A tyrosine on a strand of the bacterial SsrA-binding protein lay amid the surface addressed by a designed nanobody, with hydrophobic and charged side chains for company. All structures and binding effects described here were computed, and none was measured in an experiment.

Target sequence: MSKNKIKNLKPVIENRQARFNFDLSENFEAGISLDGWEVKAIRAGQADMKDGYVLMKKGEAWLIGMNIQPLNEVTHKVDPIKTRKLLLTKSELSKIFKSTQEKGLTCVPTKLFWKENLIKIKISLGKGKSKFDKRRSSKEKEWKREKTEIKNLSSNLK

Starting nanobody sequence: DVQLVESGGGLVQPGGSLRLSCAASGFTISSYNMGWFRQAPGKEREFIGTITRSDGMTWYAVSEKGRFTISRDNSKNTLYLQMNSLRPEDTAVYYCARLRGPPNYIGDNYWGQGTLVTVSS

Modelled complex:
Amino acid sequence: MSKNKIKNLKPVIENRQARFNFDLSENFEAGISLDGWEVKAIRAGQADMKDGYVLMKKGEAWLIGMNIQPLNEVTHKVDPIKTRKLLLTKSELSKIFKSTQEKGLTCVPTKLFWKENLIKIKISLGKGKSKFDKRRSSKEKEWKREKTEIKNLSSNLK
Amino acid sequence: DVQLVESGGGLVQPGGSLRLSCAASGFTISSYNMGWFRQAPGKEREFIGTITRSDGMTWYAVSEKGRFTISRDNSKNTLYLQMNSLRPEDTAVYYCARLRGPPNYIGDNYWGQGTLVTVSS
């Protein structure tokens, strides 16, 4: 029995890609609605937030794109990448709504952690960094040239 | 290789409807978050909405006010945008995308070539 080697029962899981892609600013600590199989997977460190983000729908916050891989013992069909409800105060929800919908900021998960026996998630407002802005602008210029060529071909079909 | 090919664009009168298609190859659309965007002349690309992988939950920009509907047909590996009550300000090139991250971050998304929608009397 290897009881003394179960040292990641409450691991911290970080989204290091978020700090690389975004200038992060205001943070929020949220609850997250999880099934039992998800809690077990997080205890085993099997969560990945690198492609995750938060969207608002009907006054609620939803985490999109977090991947939680089930443990082998899970026998029923699950969706590792399903959308998950976040639990925040009305004040926090209002602020995130204004920042993302009105000011065009992005909201991304940065950390899963344990507060006593509850899993919490840190989410952060952010905006794209300048080097990503340059790459995005270059891809947009190349893409505009391609679309002009396609448009010209389409208008010549007759 | 990953390819997205939009179709269904054209000229339509104000108040009309149009359904755009996005045929995907090189991947299964239900395994990725997919999105629709548009770009009017002289403007930045604008997010329209997204459909989440697997569960197919949809999200729309507030500016669309319920006029647009995203759906997909997994058996045809095709994403759709149904547009109703079209207005001249909806005139734009419409793009589907396989999303890597937040819809306002267009970095490593895979994009289609776009299809032109013109709303004019």

With each chain numbered sequentially, rather than by an antibody scheme, that tyrosine was target Y53. The nanobody's CDR3 loop covered it and target F22, while CDR2 rested on a patch around target L55 and I64. Each candidate was made from the working design, the best one so far, and compared with it.

The first candidate combined R53H, D55A and P102L. In the binder's CDR2, R53 had rested on target I81 and D55 had grazed target T83, while P102 in CDR3 had lain against target F22, Y53 and T106. The candidate was predicted to bind more weakly. It could not be placed reliably on the target, so no contacts explained the loss.

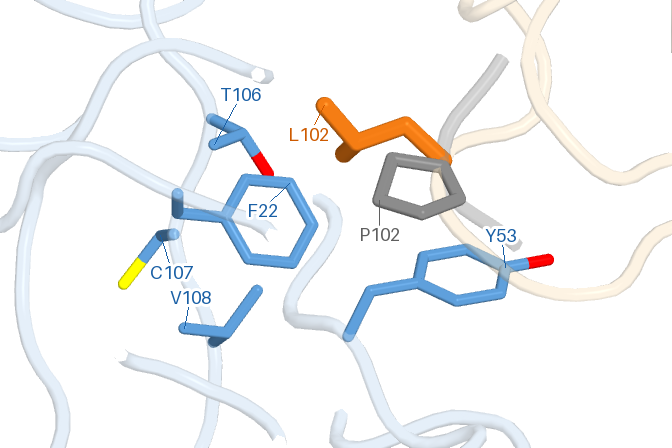
Binder P102L is shown near target F22, Y53 and T106, with the old side chain gray, the new one orange and the target's residues blue. Dashes in these pictures mark polar contacts in a single prediction; the text counts only contacts that most of the models share.

The second candidate paired R53L with P102L, again replacing the arginine on target I81 and the proline on target F22, Y53 and T106. Weaker binding was predicted, and the position of the nanobody was uncertain. The shared leucine may have fitted poorly where the compact proline had been, but it was never tested alone.

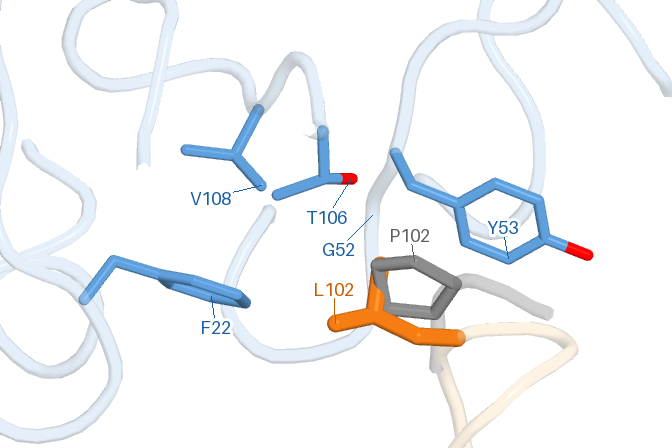
Binder P102L is shown with target F22, Y53 and T106.

G101F put an aromatic ring on a CDR3 glycine that had only brushed target D51 and Y53. This candidate was predicted to bind about as tightly as the working design, which was retained. The nanobody shifted and the phenylalanine met target N21, a contact that apparently brought no net benefit.

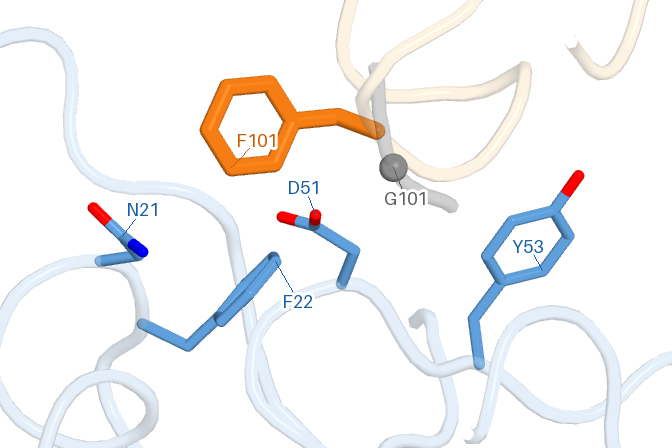
Binder G101F appears beside target N21, F22, D51 and Y53.

In CDR1, N33D replaced an asparagine that had lightly touched target Y53, I64 and G65. The candidate was predicted to bind more tightly and became the working design. In a shifted pose, the aspartate formed a hydrogen bond to target Y53, and binder W59 traded its packing against target M56 for a hydrogen bond to that residue's backbone. A carboxylate is a stronger acceptor than an amide of similar size, which probably suited the tyrosine hydroxyl.

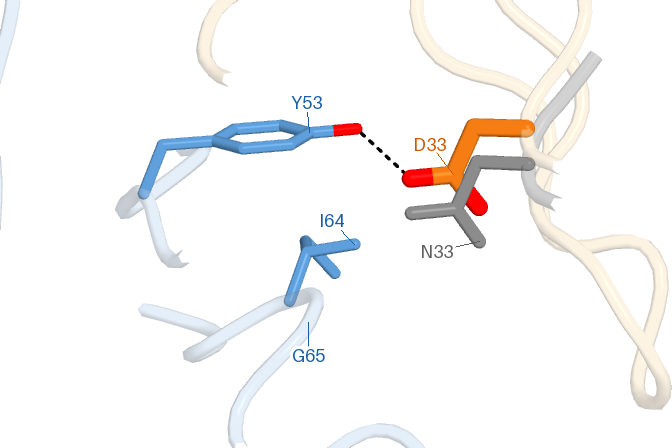
Binder N33D is drawn with target Y53, I64 and G65.

Next came D33F with N104P. Binder D33 had held the hydrogen bond to target Y53, and N104 in CDR3 had skimmed target G104, L105 and T106. Predicted binding was far weaker, and no dependable arrangement of the complex emerged. Phenylalanine could not supply the same hydrogen bond, and proline may have constrained the loop, but their effects could not be separated.

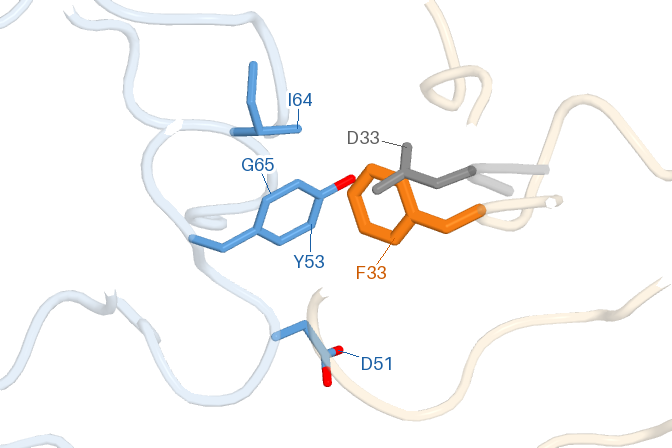
Binder D33F is shown among target D51, Y53, I64 and G65.

Another candidate joined the reversion D33N to P102G and G107D. The old aspartate had bonded to target Y53, the proline had covered target F22, Y53 and T106, and the glycine in CDR3 had lacked a regular partner. Together, the substitutions were predicted to weaken binding. The nanobody moved, with N33 keeping the hydrogen bond and D107 forming a salt bridge to target K134, but G102 scarcely reached target Y53. Losing the proline's packing or the charge at position 33 may have outweighed the new ion pair.

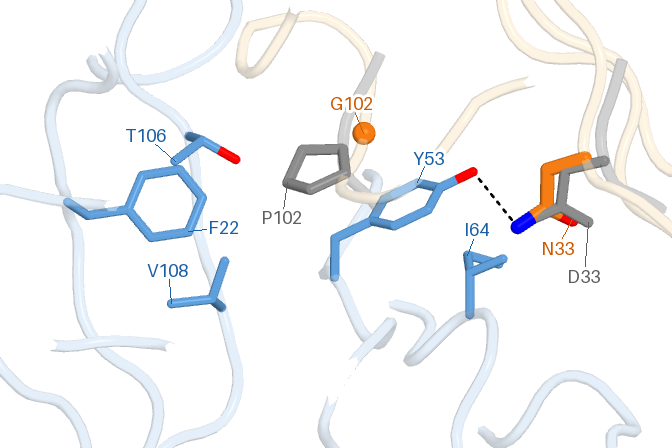
Binder P102G and D33N appear with target F22, Y53, I64 and T106.

S54M, D55L and G107E were tried together. In the working design, binder S54 and D55 had formed hydrogen bonds to target D79 and T83, respectively, while G107 had made no lasting contact. This candidate was predicted to bind more weakly. The glutamate lay against target K134, but the methionine only grazed target D79 and the leucine found no stable partner. Hydrophobic side chains probably served these polar loop residues poorly.

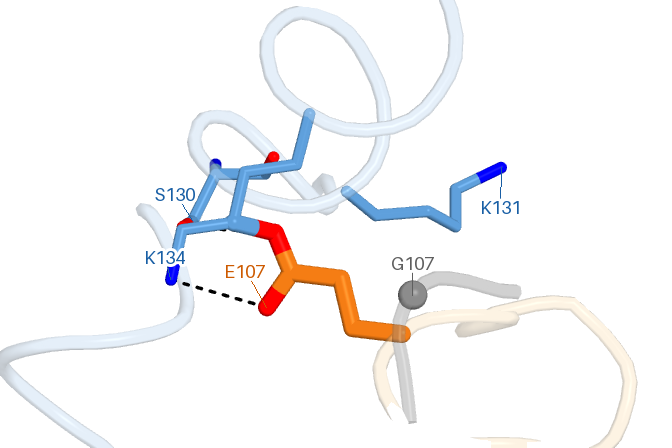
Binder G107E is shown near target S130, K131 and K134, with the old binder laid onto the new pose.

The next combination was D33N, G101L and N104R. It altered the hydrogen-bond partner of target Y53, the glycine near target D51 and Y53, and the asparagine beside target G104 through T106. Binding was predicted to be much weaker. In the shifted complex, binder N33 and R104 made only glancing contacts, and L101 made no consistent one. Binder P102 also lost its packing on target T106, as did P103 on target L55, suggesting that CDR3 as a whole sat less well.

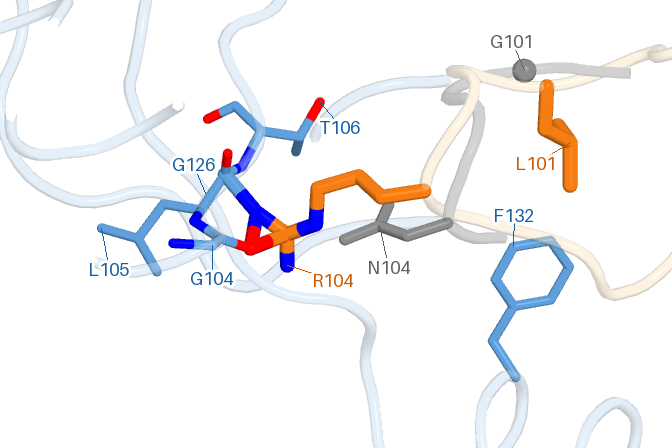
Binder N104R and G101L are drawn with target G104, L105 and T106, with the old binder superimposed on the new pose.

G101L was then tested alone, replacing the glycine that had skirted target D51 and Y53. The result was weaker predicted binding. Although the leucine reached target N21, the nanobody shifted, so accommodating the side chain in this loop may have cost more than the contact returned.

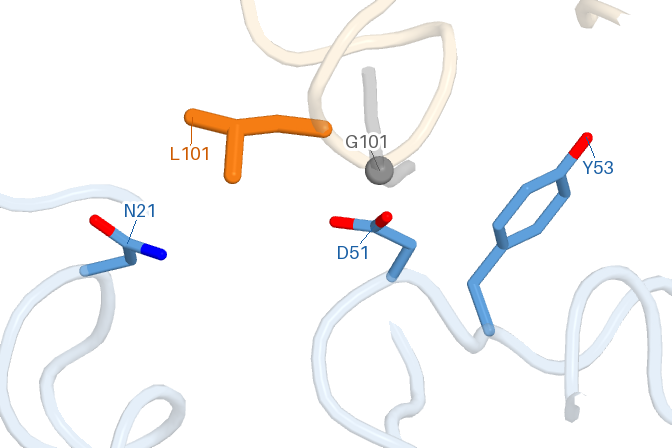
Binder G101L appears with target N21, D51 and Y53.

T58F, Y105L and G107Y followed. Binder T58 in CDR2 had hydrogen-bonded to target K57, Y105 in CDR3 had leaned on target F22, and G107 had been unengaged. The candidate was predicted to bind more weakly. The leucine still met target F22 and the new tyrosine reached target K131, but the phenylalanine hardly touched target K57, and binder W59 lost its bond to the backbone of target M56. The added packing probably failed to repay the hydrogen bonds lost along that strand.

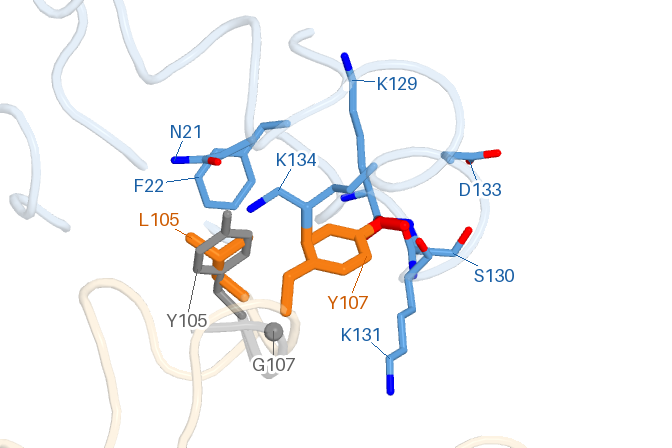
Binder Y105L and G107Y are shown with target N21, F22, K131 and K134.

D33L and N104Q changed the aspartate bonded to target Y53 and the asparagine bordering target G104 through T106. Far weaker binding was predicted, with no trustworthy pose to inspect. Leucine's inability to form a side-chain hydrogen bond was a plausible cause, although the glutamine could have contributed.

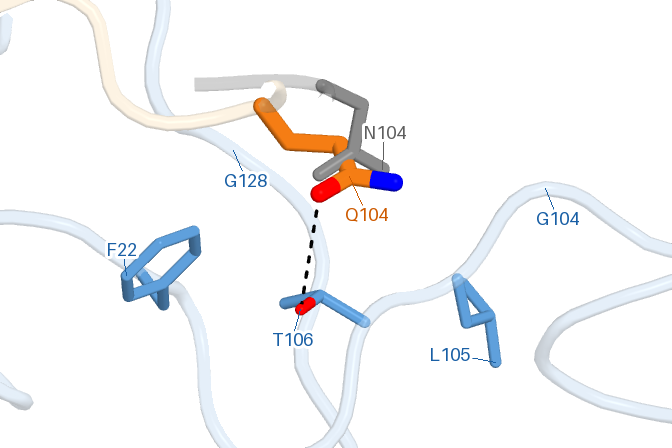
Binder N104Q is drawn beside target G104, L105 and T106.

A further candidate carried R53F, W59S and Y105F. The arginine had contacted target I81, the tryptophan target L55 and the M56 backbone, and the tyrosine target F22. It was predicted to bind more weakly. Both CDR2 replacements preserved those contacts, and a shift brought binder T50 onto target L55 and gave binder Y60 a backbone hydrogen bond to target Q101. Binder F105, however, left target F22 and merely brushed target G128. That departure, or the loss of tryptophan's broad surface, may have accounted for the decline.

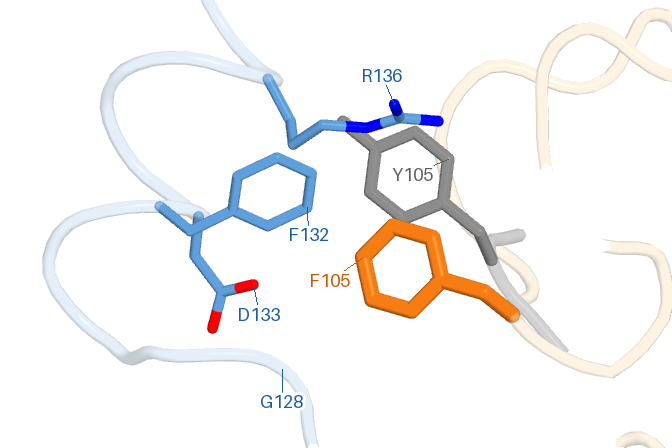
Binder Y105F is shown near target G128, F132, D133 and R136, with the old binder laid onto the new pose.

D33F was next combined with Y105Q and D108E. Binder D33 had engaged target Y53 and Y105 had rested on target F22, whereas D108 in CDR3 had no consistent partner. The prediction was for much weaker binding. The complex was too uncertain to interpret, though disturbing the partners of both target aromatic rings offered a possible explanation.

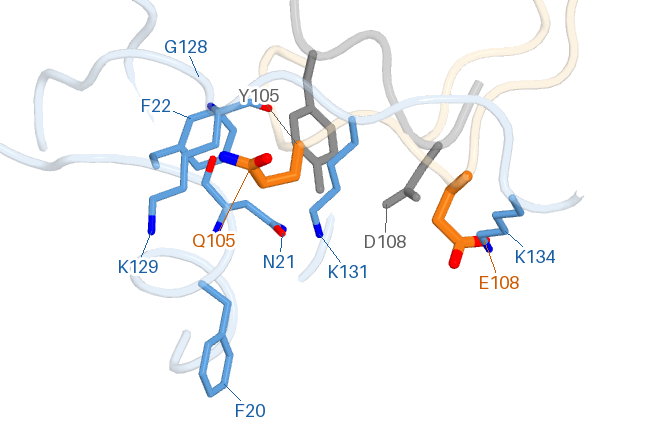
Binder Y105Q and D108E appear with target N21, F22 and K134, with the candidate laid onto the earlier design's pose.

R53Y and Y105E replaced the side chains lying on target I81 and F22, respectively. This pair was predicted to bind far more weakly, and no reliable placement was found. A charged glutamate would likely be a poor replacement for a ring against phenylalanine, but its effect was not isolated.

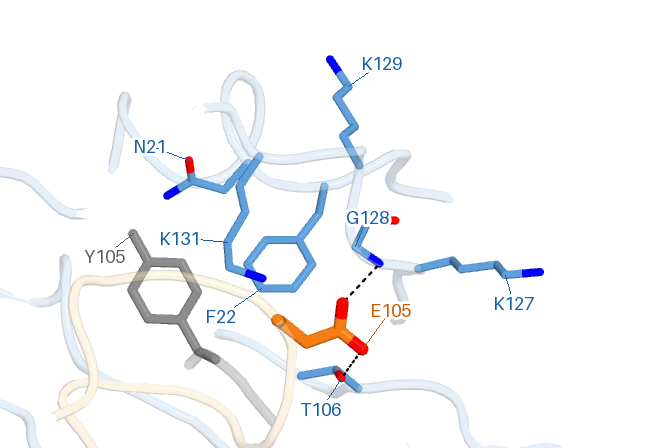
Binder Y105E is drawn with target N21, F22, G128 and K129.

G101L, P102G and N104Y remodelled CDR3 together. The old glycine had grazed target D51 and Y53, the proline had packed against target F22, Y53 and T106, and the asparagine had skimmed target G104 through T106. Predicted to bind more tightly, this candidate became the working design. Binder L101 now lay against target N21, F22 and D51, and Y104 against target T100 and G104. Binder D108 gained a salt bridge to target K134, while positions 102 and 103 gave up their packing on target Y53. Since G101L alone had been unfavorable, its context evidently mattered: the flexible neighboring glycine may have let the leucine settle, or the tyrosine may have supplied the gain.

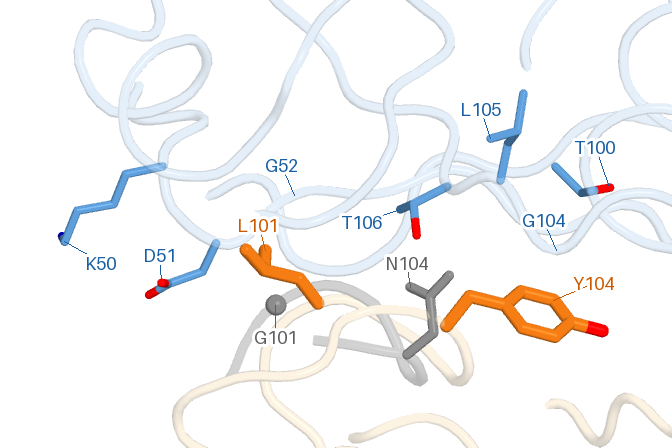
Binder G101L and N104Y are shown with target D51, T100 and G104.

On this background, D33F alone replaced the aspartate that both bonded to and packed against target Y53. Binding was predicted to weaken greatly. The ring contacted target Y53, I64 and G65, but the hydrogen bond was gone, the nanobody shifted, and binder Y105 lost a hydrogen bond to target N21. Hydrophobic bulk apparently could not stand in for a small polar partner here.

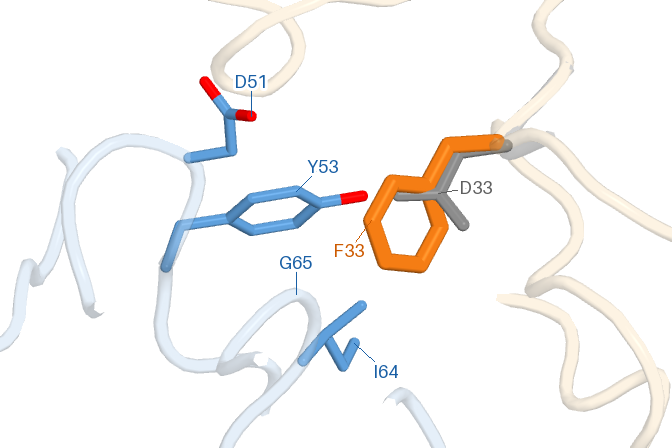
Binder D33F appears with target Y53, I64 and G65, with the old binder superimposed on the new pose.

I29V in CDR1 and G107S in CDR3 changed residues that had made no persistent contact with the target. The candidate was predicted to bind more tightly, and both substitutions were kept. The valine remained out of contact, the serine lightly touched target K129 and K134, and binder framework residue V62 gained packing against target F97. These small changes did not clearly explain the improvement.

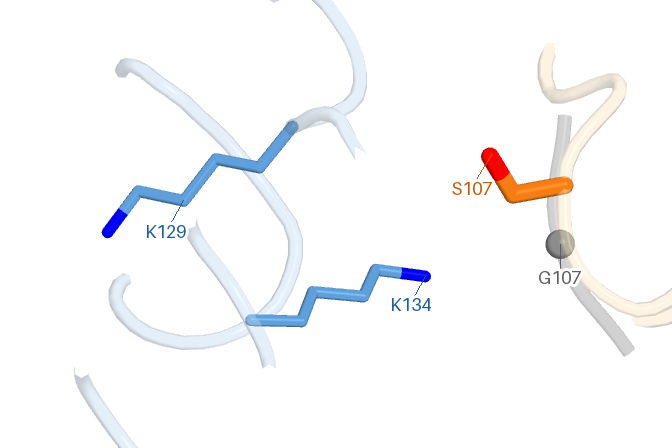
Binder G107S is drawn beside target K129 and K134.

That candidate was the best overall. It carried I29V, N33D, G101L, P102G, N104Y and G107S, had a confidently modelled interface, and was predicted to bind far more tightly than the starting nanobody.

Final sequence: DVQLVESGGGLVQPGGSLRLSCAASGFTVSSYDMGWFRQAPGKEREFIGTITRSDGMTWYAVSEKGRFTISRDNSKNTLYLQMNSLRPEDTAVYYCARLRLGPYYISDNYWGQGTLVTVSS

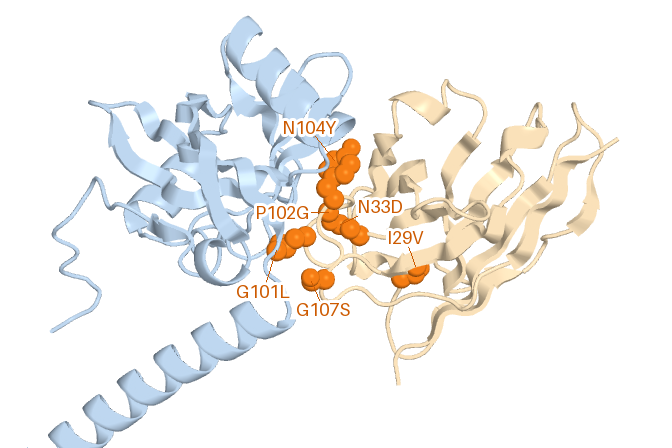
The whole final complex is shown with the target pale blue, the binder pale orange and the side chains that differ from the start as orange spheres.

The predictions most clearly favored a small hydrogen-bond acceptor, aspartate, at binder position 33 opposite target Y53. In CDR2 they favored keeping W59 across the patch around target L55, W62 and I64, supported by T58 at target K57 and by R53, S54 and D55 along the target loop bearing I81 and T83. In CDR3, the preferred combination placed leucine 101, beside glycine 102, against target N21 and F22, with tyrosine 104 on target T100 and tyrosine 105 on target F22. Complementary charges completed the modelled interface, pairing binder R100 with target D51 and binder D108 with target K134.

The predictions disfavored hydrophobic side chains at binder position 33, and bulk at 101 brought no benefit in an otherwise unchanged loop. Replacing binder R53 or Y105, or exchanging the polar residues at 54, 55 and 58 for hydrophobic ones, also accompanied weaker predicted binding, although those substitutions were only tested in combinations.